Target, a RusA family crossover junction endodeoxyribonuclease from Scytonemataceae: MLEFWIEGRAIGKARPRFGRNGVVHTARGYGAWKSDAVLQLIRLNLPEAPKPARIECYFVNFASSDVDNLVGAVLDALVQGGVLGNDSSSYITAASGTFARTKGKRGEEKPIGVLVRILPAQIEYIDLDLKAFAA

Starting design, a 79-residue minibinder: MSFLEEIEEVFAFYQRRMRRAPAKDREERRYLRRDFRNALSQVGAEIIRRARREGLPPREIRALRRERRAELRRFARAA

Here is the predicted structure of the unmutated complex.
């Protein structure tokens, strides 16, 4: 299991919007957040994730509109930071995001960032009976 | 570690990743190199922004900018 902390308020990659001259823009601040996150990951010198793997993201002490956009932003940073290979879509079996808070003493500054857990995973097999869903 | 050394370390990190990257054809390798170069550019710029926030003198900021440009050119020339 890999477990590590990315300091700072994550910013999700919003839906692309056309700017002037048809240029597609990402959400404001996404690029700066990602560059900083990648630098943090490089400095942690983490091993590459196991194959296959499951990824859990905990967004600690901040709120955001779209948890799925935040998970996507973390995955992008993990690829650029070398924790995930460029072929990560072929071996990541699940990725999840959870908003979380810490309990602390009054007046104490609370940490803001993303706790990431990367766990070995196995291919899940399910018994599927599509007739069970027929009206 | 100095900011200059950090820029050099980050570029070495992406150079190693480029060398190790499996690529099945020239087009896939070209896309990967472009992505890594974009990441290098952005992370290098972040190191310089940190140096500014920490109050490094303008002469030192200019030196960091020159090093970032030189390393980006070196990365673009590598096979």
């Amino acid at each position: 299991m890999l477990e590590f902390w990315i300091e700072g308020r994550a910013i999700g990659k919003a839906r692309p919007r056309f700017g002037r001259n048809g240029v597609v823009h990402t959400a404001r601040g996404y690029g700066a957040w990602k560059s900083d996150a990648v630098l943090q990951l490089i400095r942690l010198n983490l091993p590459e994730a196991p194959k296959p793997a499951r990824i859990e993201c905990y967004f600690v002490n901040f709120a955001s509109s779209d948890v799925d956009n935040l998970v996507g932003a973390v995955l992008d940073a993990l690829v650029q930071g070398g924790v995930l290979g460029n072929d990560s879509s072929s071996y990541i079996t699940a990725a999840s995001g959870t908003f979380a808070r810490t309990k602390g003493k009054r007046g104490e500054e609370k940490p803001i960032g993303v706790l990431v857990r990367i766990l070995p995973a196995q291919i899940e097999y399910i018994d599927l009976d599509l007739k069970a869903f027929a009206a | 570690m100095s900011f200059l050394e950090e820029i050099e370390e980050v570029f070495a990190f992406y150079q190693r990743r480029m060398r190790r990257a499996p690529a099945k054809d020239r087009e896939e390798r070209r896309y990967l190199r472009r992505d890594f170069r974009n990441a290098l550019s952005q992370v290098g710029a972040e190191i310089i922004r940190r140096a500014r926030r920490e109050g490094l003198p303008p002469r030192e900021i200019r030196a960091l900018r020159r090093e970032r440009r030189a390393e980006l050119r070196r990365f673009a020339r590598a096979a």

The binder's first two helices meet a helical stretch of the target and the loop around Gly82. Here the target offers nonpolar Val38, Leu39 and Ile42, charged Asp36 and Arg43, and accessible backbone at Val79 and Gln80.

Every structure and change in binding described here is computed rather than measured. Each round makes substitutions in the incumbent, the best binder design so far, and is judged against it.

## Round 1

What happens with p.Val10Phe and p.Arg17Ser in helix 1, plus p.Arg49Trp in helix 2?

Result: The variant ranks far worse and cannot be placed reliably on the target. In the incumbent, Val10 rests against target Ile42, Arg17 hydrogen-bonds to the backbone of target Val79 and Gln80, and Arg49 grazes target Ala32. Serine probably cannot reach that backbone, although either new aromatic ring could also be responsible.

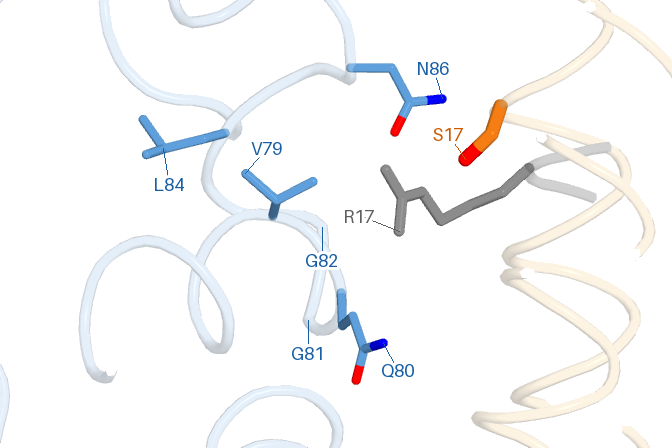
The p.Arg17Ser variant laid onto the incumbent's pose, with the old side chain gray, the new one orange, and target residues including Val79 and Gln80 blue. Here and below, any dashes link polar atoms that lie close in one sampled model; the discussion ignores those that don't recur across predictions.

## Round 2

How does helix 1 respond to p.Glu6Pro, p.Val10Ile and p.Tyr14Trp?

Result: Predicted binding is much weaker, and no dependable complex emerges. The incumbent's Glu6 forms a salt bridge with target Arg43, while its Val10 and Tyr14 cover target Ile42. Tyr14 also hydrogen-bonds to the backbone of target Gln80. Proline removes the charge and tends to break helices, making it a plausible but unproven cause.

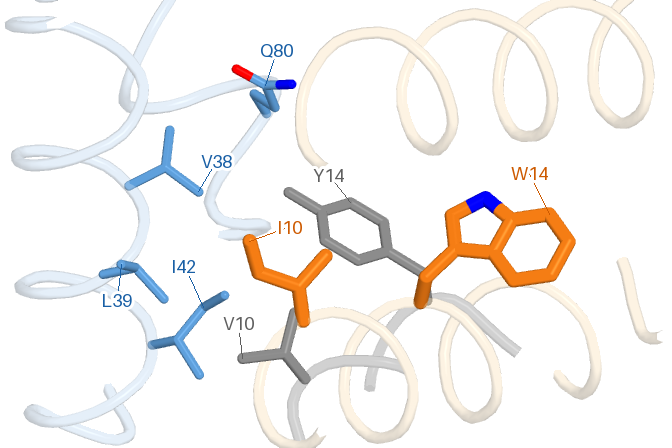
Substitutions p.Val10Ile and p.Tyr14Trp with target Val38, Leu39, Ile42 and Gln80.

## Round 3

What follows from p.Glu46Tyr and p.Ile48Ala in helix 2, with p.Arg74Glu in helix 3?

Result: This is a far poorer predicted binder, with no trustworthy placement. Binder Glu46 lies against target Ser35 and Asp36, whereas Ile48 and Arg74 make no lasting contact with the target. Replacing those two might disturb the binder's own fold, but this round cannot separate the effects.

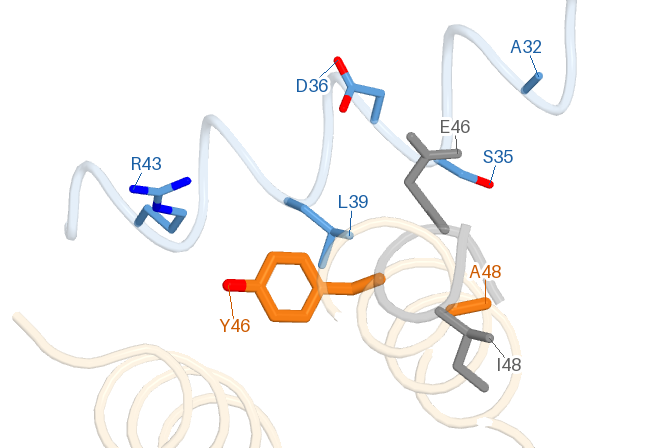
Substitutions p.Glu46Tyr and p.Ile48Ala with target residues including Ser35, Asp36 and Leu39.

## Round 4

What does p.Glu46Tyr do alone?

Result: It ranks far better and becomes the incumbent. Glutamate holds a negative charge near target Asp36. Tyrosine instead hydrogen-bonds to Asp36 and also lies against target Ala32, Ser35 and Leu39. Less repulsion and broader packing apparently outweigh the loss of binder Arg50's salt bridge to Asp36. The previous setback therefore seems to involve p.Ile48Ala, p.Arg74Glu or both.

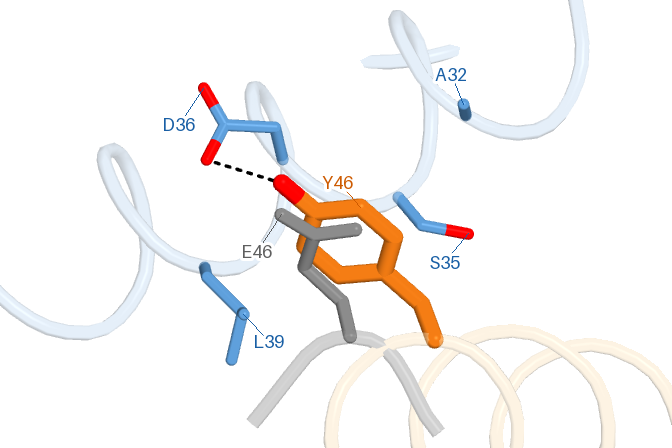
Substitution p.Glu46Tyr with target Ala32, Ser35, Asp36 and Leu39.

## Round 5

How do p.Phe13Ile in helix 1 and p.Phe36Tyr and p.Ile47Arg in helix 2 fare?

Result: They are predicted to weaken binding greatly, leaving the binder's position uncertain. In the incumbent, Phe13 covers target Ile42 and Gly81, Phe36 brushes target Asn86, and Ile47 meets target Leu39. Losing the broad ring at 13, or putting a charge against that leucine, could spoil the nonpolar packing.

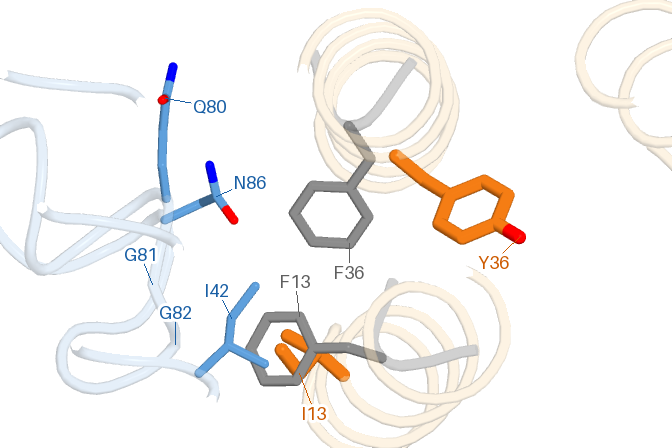
Substitutions p.Phe13Ile and p.Phe36Tyr laid onto the incumbent's pose, with target residues including Ile42, Gly81 and Asn86.

## Round 6

What if helix 2 takes p.Ala39Ser, p.Tyr46Leu and p.Arg50Asp?

Result: The design ranks much worse and yields no credible complex. The incumbent's Ala39 sits against target Gln80, and its Arg50 only skims target Leu39. Leucine cannot reproduce binder Tyr46's hydrogen bond to target Asp36, and aspartate at 50 may bring back repulsion from that same residue. Either could contribute.

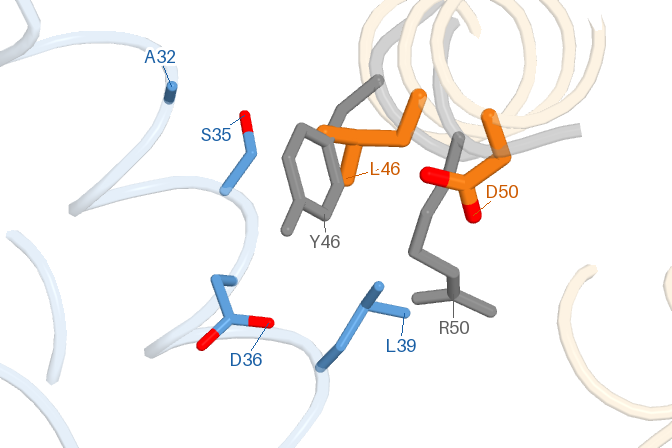
Substitutions p.Tyr46Leu and p.Arg50Asp laid onto the incumbent's pose, with target Ala32, Ser35, Asp36 and Leu39.

## Round 7

What comes of p.Met1Tyr at the terminus, p.Tyr14Gln in helix 1 and p.Phe36Thr in helix 2?

Result: Predicted binding is far weaker. Binder position 1 still grazes target Arg43. Gln14 keeps the hydrogen bond to target Gln80's backbone but loses the ring's packing there, and Thr36 gives up a faint contact with target Asn86. Binder Arg17 also loses its bond to Gln80 and its contact with target Gly82, which binder Phe13 now reaches. Aromatic bulk at 14 or 36 may supply something that a hydrogen bond alone does not.

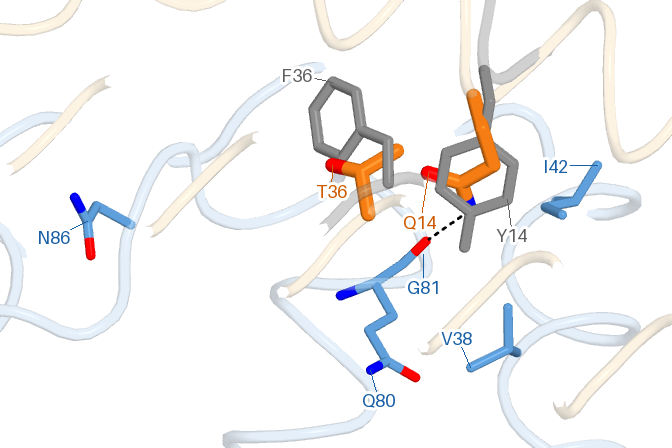
Substitutions p.Tyr14Gln and p.Phe36Thr with target residues including Ile42, Gln80 and Asn86.

## Round 8

What is the effect of p.Val10Ala, p.Gln42Glu and p.Glu71Leu, one in each helix?

Result: The variant ranks better, and all three carry forward. Where binder Gln42 only brushes the surface, Glu42 forms a salt bridge with target Lys34 and a hydrogen bond with target Gln80. Ala10 draws back from target Ile42, which binder Glu9 now contacts, and binder Arg17 gains a bond to target Leu84's backbone. Position 71 stays off the interface. The new charge pair is a tempting explanation, but this round does not isolate it.

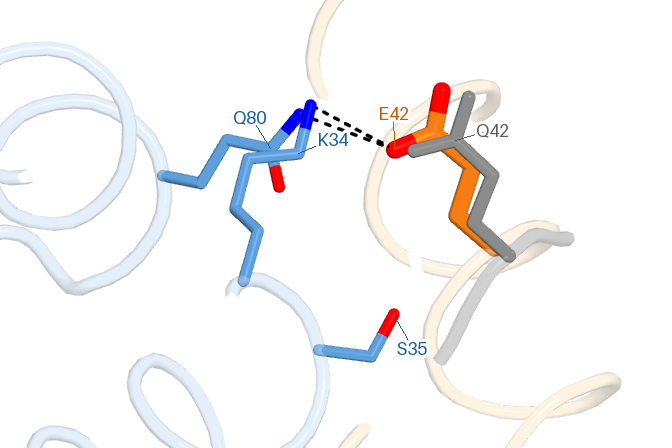
Substitution p.Gln42Glu with target Lys34, Ser35 and Gln80.

## Round 9

How does the design take p.Tyr31Arg and p.Asp35Thr in helix 2, with p.Leu72Ile in helix 3?

Result: Predicted binding is stronger, making this the incumbent. Unlike tyrosine, binder Arg31 engages the target loop, hydrogen-bonding to Gly85's backbone and lying against Asn86. Binder position 35 trades a light touch on Asn86 for one on target Val79, while 72 remains out of contact. Arginine's reach plausibly helps, though the credit may be shared.

Elsewhere, binder Arg17 exchanges backbone bonds to target Val79 and Gln80 for ones to Leu46 and Gly82, and binder Tyr14 replaces Glu9 against target Ile42.

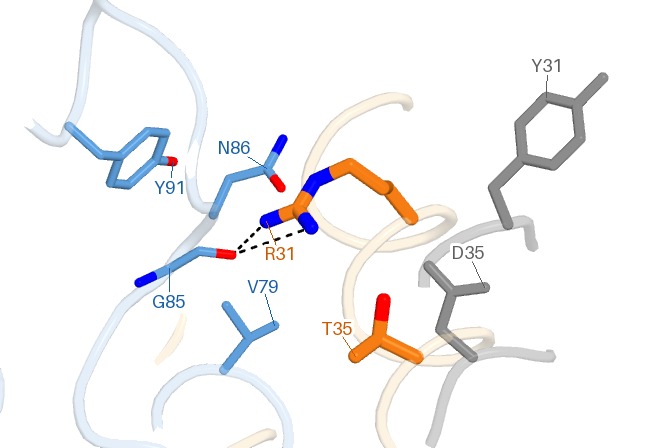
Substitutions p.Tyr31Arg and p.Asp35Thr with target Val79, Gly85, Asn86 and Tyr91.

## Round 10

What about p.Glu9Asp in helix 1, with p.Phe36Tyr and p.Val43Pro in helix 2?

Result: The combination ranks far worse. The shorter Asp9 loses glutamate's salt bridge to target Arg43. Tyr36 still meets target Gly82, and Pro43 still meets target Val38 and Leu39, but binder Tyr46 loses its hydrogen bond to target Asp36. Proline may distort helix 2, and the missing salt bridge may add to the cost.

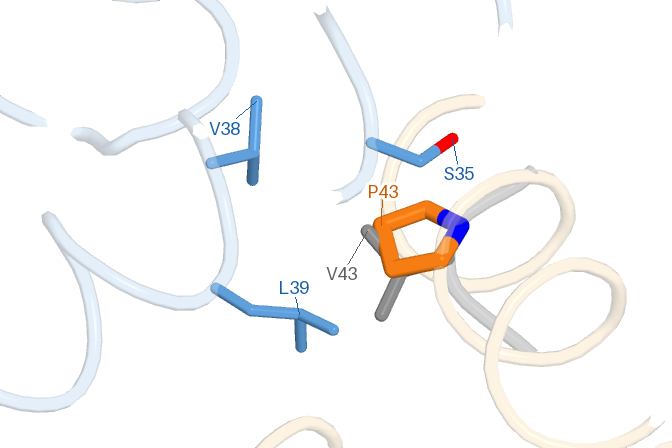
Substitution p.Val43Pro with target Ser35, Val38 and Leu39.

## Round 11

Where do p.Glu9Asp and p.Arg17Tyr in helix 1, plus p.Ile47Leu in helix 2, lead?

Result: They give a much poorer predicted binder that has no convincing placement. In the incumbent, Glu9 pairs with target Arg43, Arg17 bonds to the backbone of target Leu46 and Gly82, and Ile47 rests on target Leu39. A rigid tyrosine is unlikely to bridge those loops as arginine does, though the other substitutions may matter too.

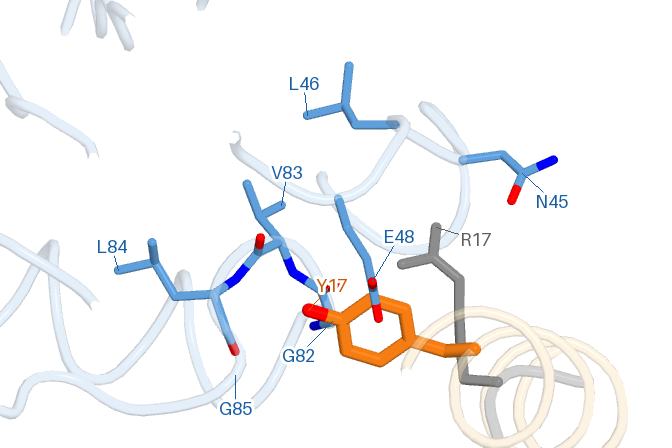
The p.Arg17Tyr variant laid onto the incumbent's pose, with target residues including Leu46 and Gly82.

## Round 12

What does p.Glu54Ala in helix 2 do by itself?

Result: It ranks far worse, and the modelled complex becomes unreliable. Binder Glu54 has no persistent partner on the target, so the contacts do not explain this.

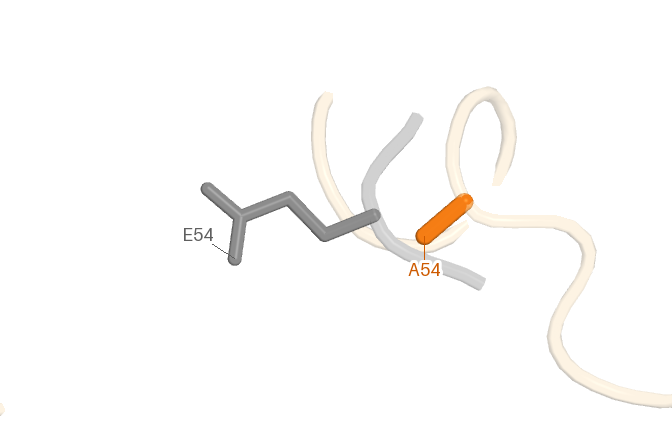
The p.Glu54Ala variant laid onto the incumbent's pose, with no target residue close enough to draw.

## Round 13

How do p.Glu6Asp and p.Phe13Tyr in helix 1 combine with p.Ile47Phe in helix 2?

Result: They are predicted to weaken binding sharply. Asp6 keeps the salt bridge to target Arg43, and Phe47 stays on target Leu39. Tyr13 retains target Ile42 and Gly81 and adds a hydrogen bond to Gly81's backbone, but leaves Gly82. The whole binder shifts, however: its Val43 and Tyr46 come off target Leu39, and Tyr46 loses its bond to target Asp36. The damage seems to fall mostly on residues that are not substituted.

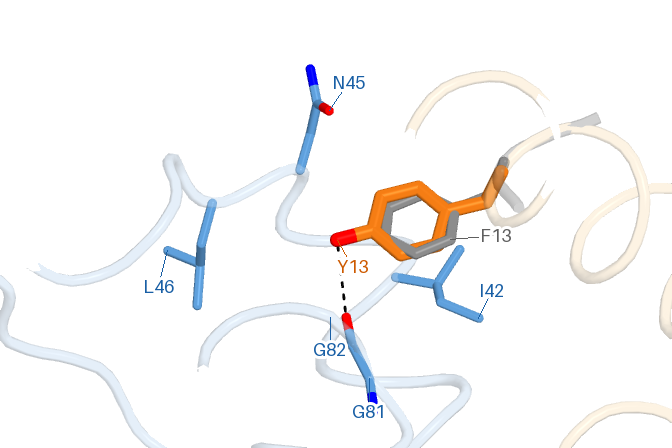
Substitution p.Phe13Tyr with target residues including Ile42, Gly81 and Gly82.

## Round 14

What happens with p.Phe11Tyr in helix 1 and p.Ala23Arg and p.Lys24Leu in the following loop?

Result: Predicted binding is about the same, and the incumbent stays. None of these positions steadily contacts the target before or after. Binder Glu28 loses a hydrogen bond to target Tyr91, and binder Arg31 loses its bond to target Gly85 and its packing against Asn86. New hydrogen bonds to Asn86, from binder Thr35 and Arg31's backbone, may compensate.

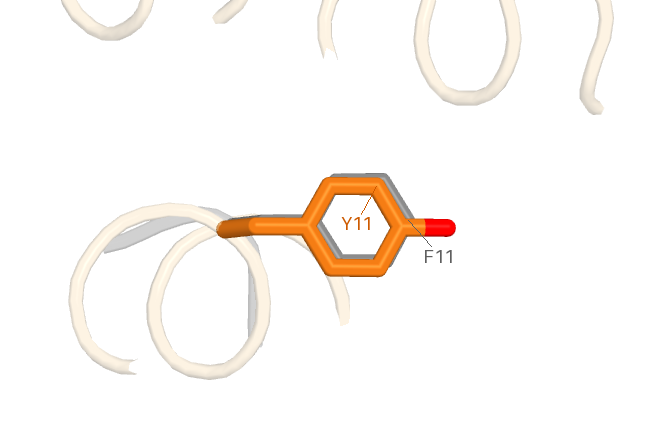
Substitution p.Phe11Tyr, with no target residue near enough to show.

## Round 15

What does p.Glu42Gln, a return to the starting residue in helix 2, do?

Result: It ranks about level with the incumbent, which keeps Glu42. Glutamine preserves the hydrogen bond to target Gln80 but loses the salt bridge to target Lys34. That bridge therefore appears dispensable here, and the gain in round 8 may owe something to the accompanying substitutions.

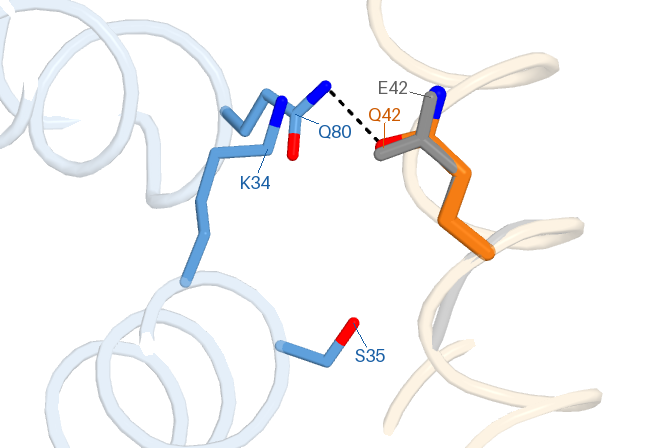
Substitution p.Glu42Gln with target Lys34, Ser35 and Gln80.

## Round 16

How does p.Ala10Trp in helix 1 fare alongside p.Glu42Thr and p.Val43Leu in helix 2?

Result: The variant is a far poorer predicted binder and sits differently on the target. Where Ala10 only skims target Ile42, Trp10 spreads over Leu39, Ile42 and Arg43. Thr42 keeps the bond to target Gln80 and swaps Lys34 for Ser35, Val38 and Leu39. Leu43 loses valine's fit against target Val38 and hardly reaches Leu39. Added bulk may force the new arrangement, whose fresh contacts apparently do not repay the disruption.

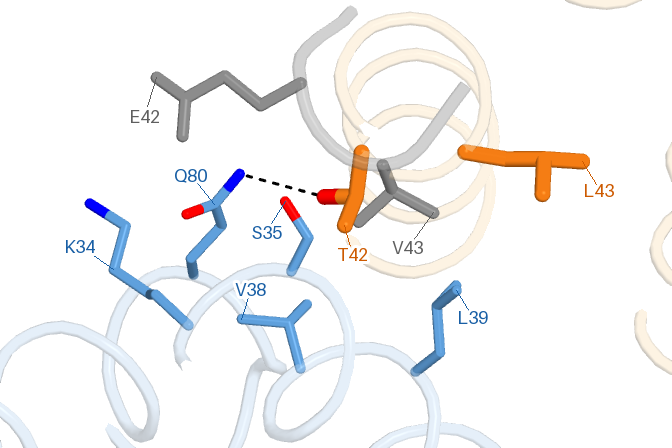
Substitutions p.Glu42Thr and p.Val43Leu with target Lys34, Ser35, Val38, Leu39 and Gln80.

## Round 17

What is the effect of p.Leu32Ile in helix 2?

Result: It ranks far worse, with no reliable bound arrangement. Binder Leu32 makes only glancing contact with target Gly85, too little to explain the drop. Isoleucine branches nearer the backbone and might suit the helix less well, but that is conjecture.

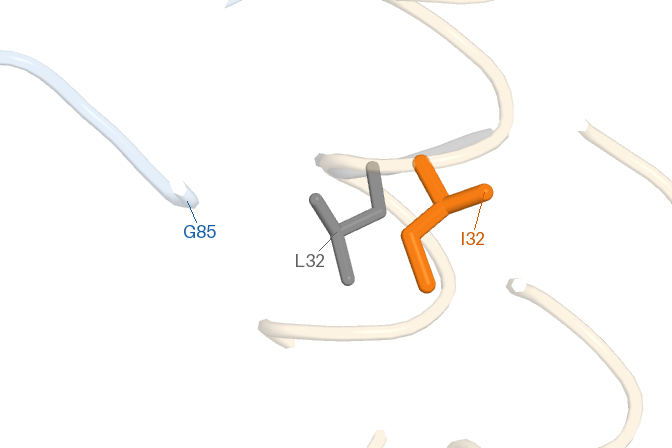
The p.Leu32Ile variant laid onto the incumbent's pose, with target Gly85.

## What the predictions favor

The best design is the incumbent from round 9: MSFLEEIEEAFAFYQRRMRRAPAKDREERRRLRRTFRNALSEVGAYIIRRARREGLPPREIRALRRERRALIRRFARAA

It carries p.Val10Ala, p.Tyr31Arg, p.Asp35Thr, p.Gln42Glu, p.Glu46Tyr, p.Glu71Leu and p.Leu72Ile. It ranks far better than the start, and its interface is predicted with confidence.

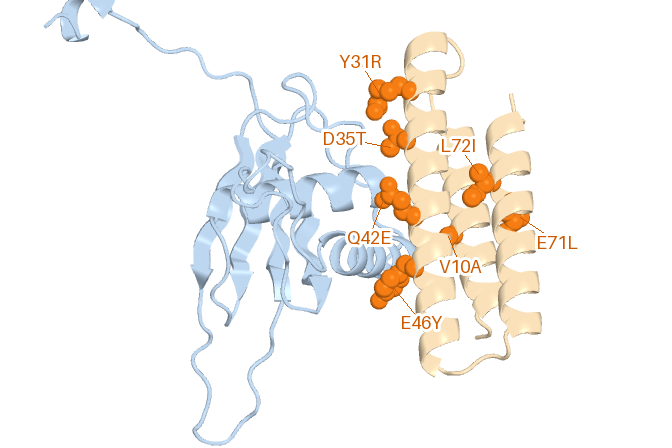
The whole final complex, with the target pale blue, the binder pale orange, and side chains that differ from the start as orange spheres.

The predictions most clearly favor tyrosine over glutamate at binder position 46, where a neutral ring can lie along the target helix and hydrogen-bond to Asp36. Most other preferences rest on modelled contacts and grouped substitutions, so they are less certain.

For packing, they favor modest nonpolar side chains: binder Val43 and Ile47 over the target's Val38 and Leu39 patch, and Ala39 against target Gln80. Aromatic binder Phe13, Tyr14 and Phe36 cover target Ile42 and the stretch from Gln80 to Gly82.

Around this core, they favor long hydrogen-bond donors, binder Arg17 and Arg31, for the target's loop backbone. Acidic binder Glu6 and Glu9 pair with target Arg43, and Glu28 bonds to target Tyr91. At binder position 42, either glutamate or glutamine serves target Gln80.

The predictions argue against proline in the contact helices, negative charge facing target Asp36, shorter side chains at binder positions 9 and 17, and large rings at 10 or 47. They also favor keeping binder Leu32 and Glu54, where single substitutions greatly weaken predicted binding despite little or no contact with the target.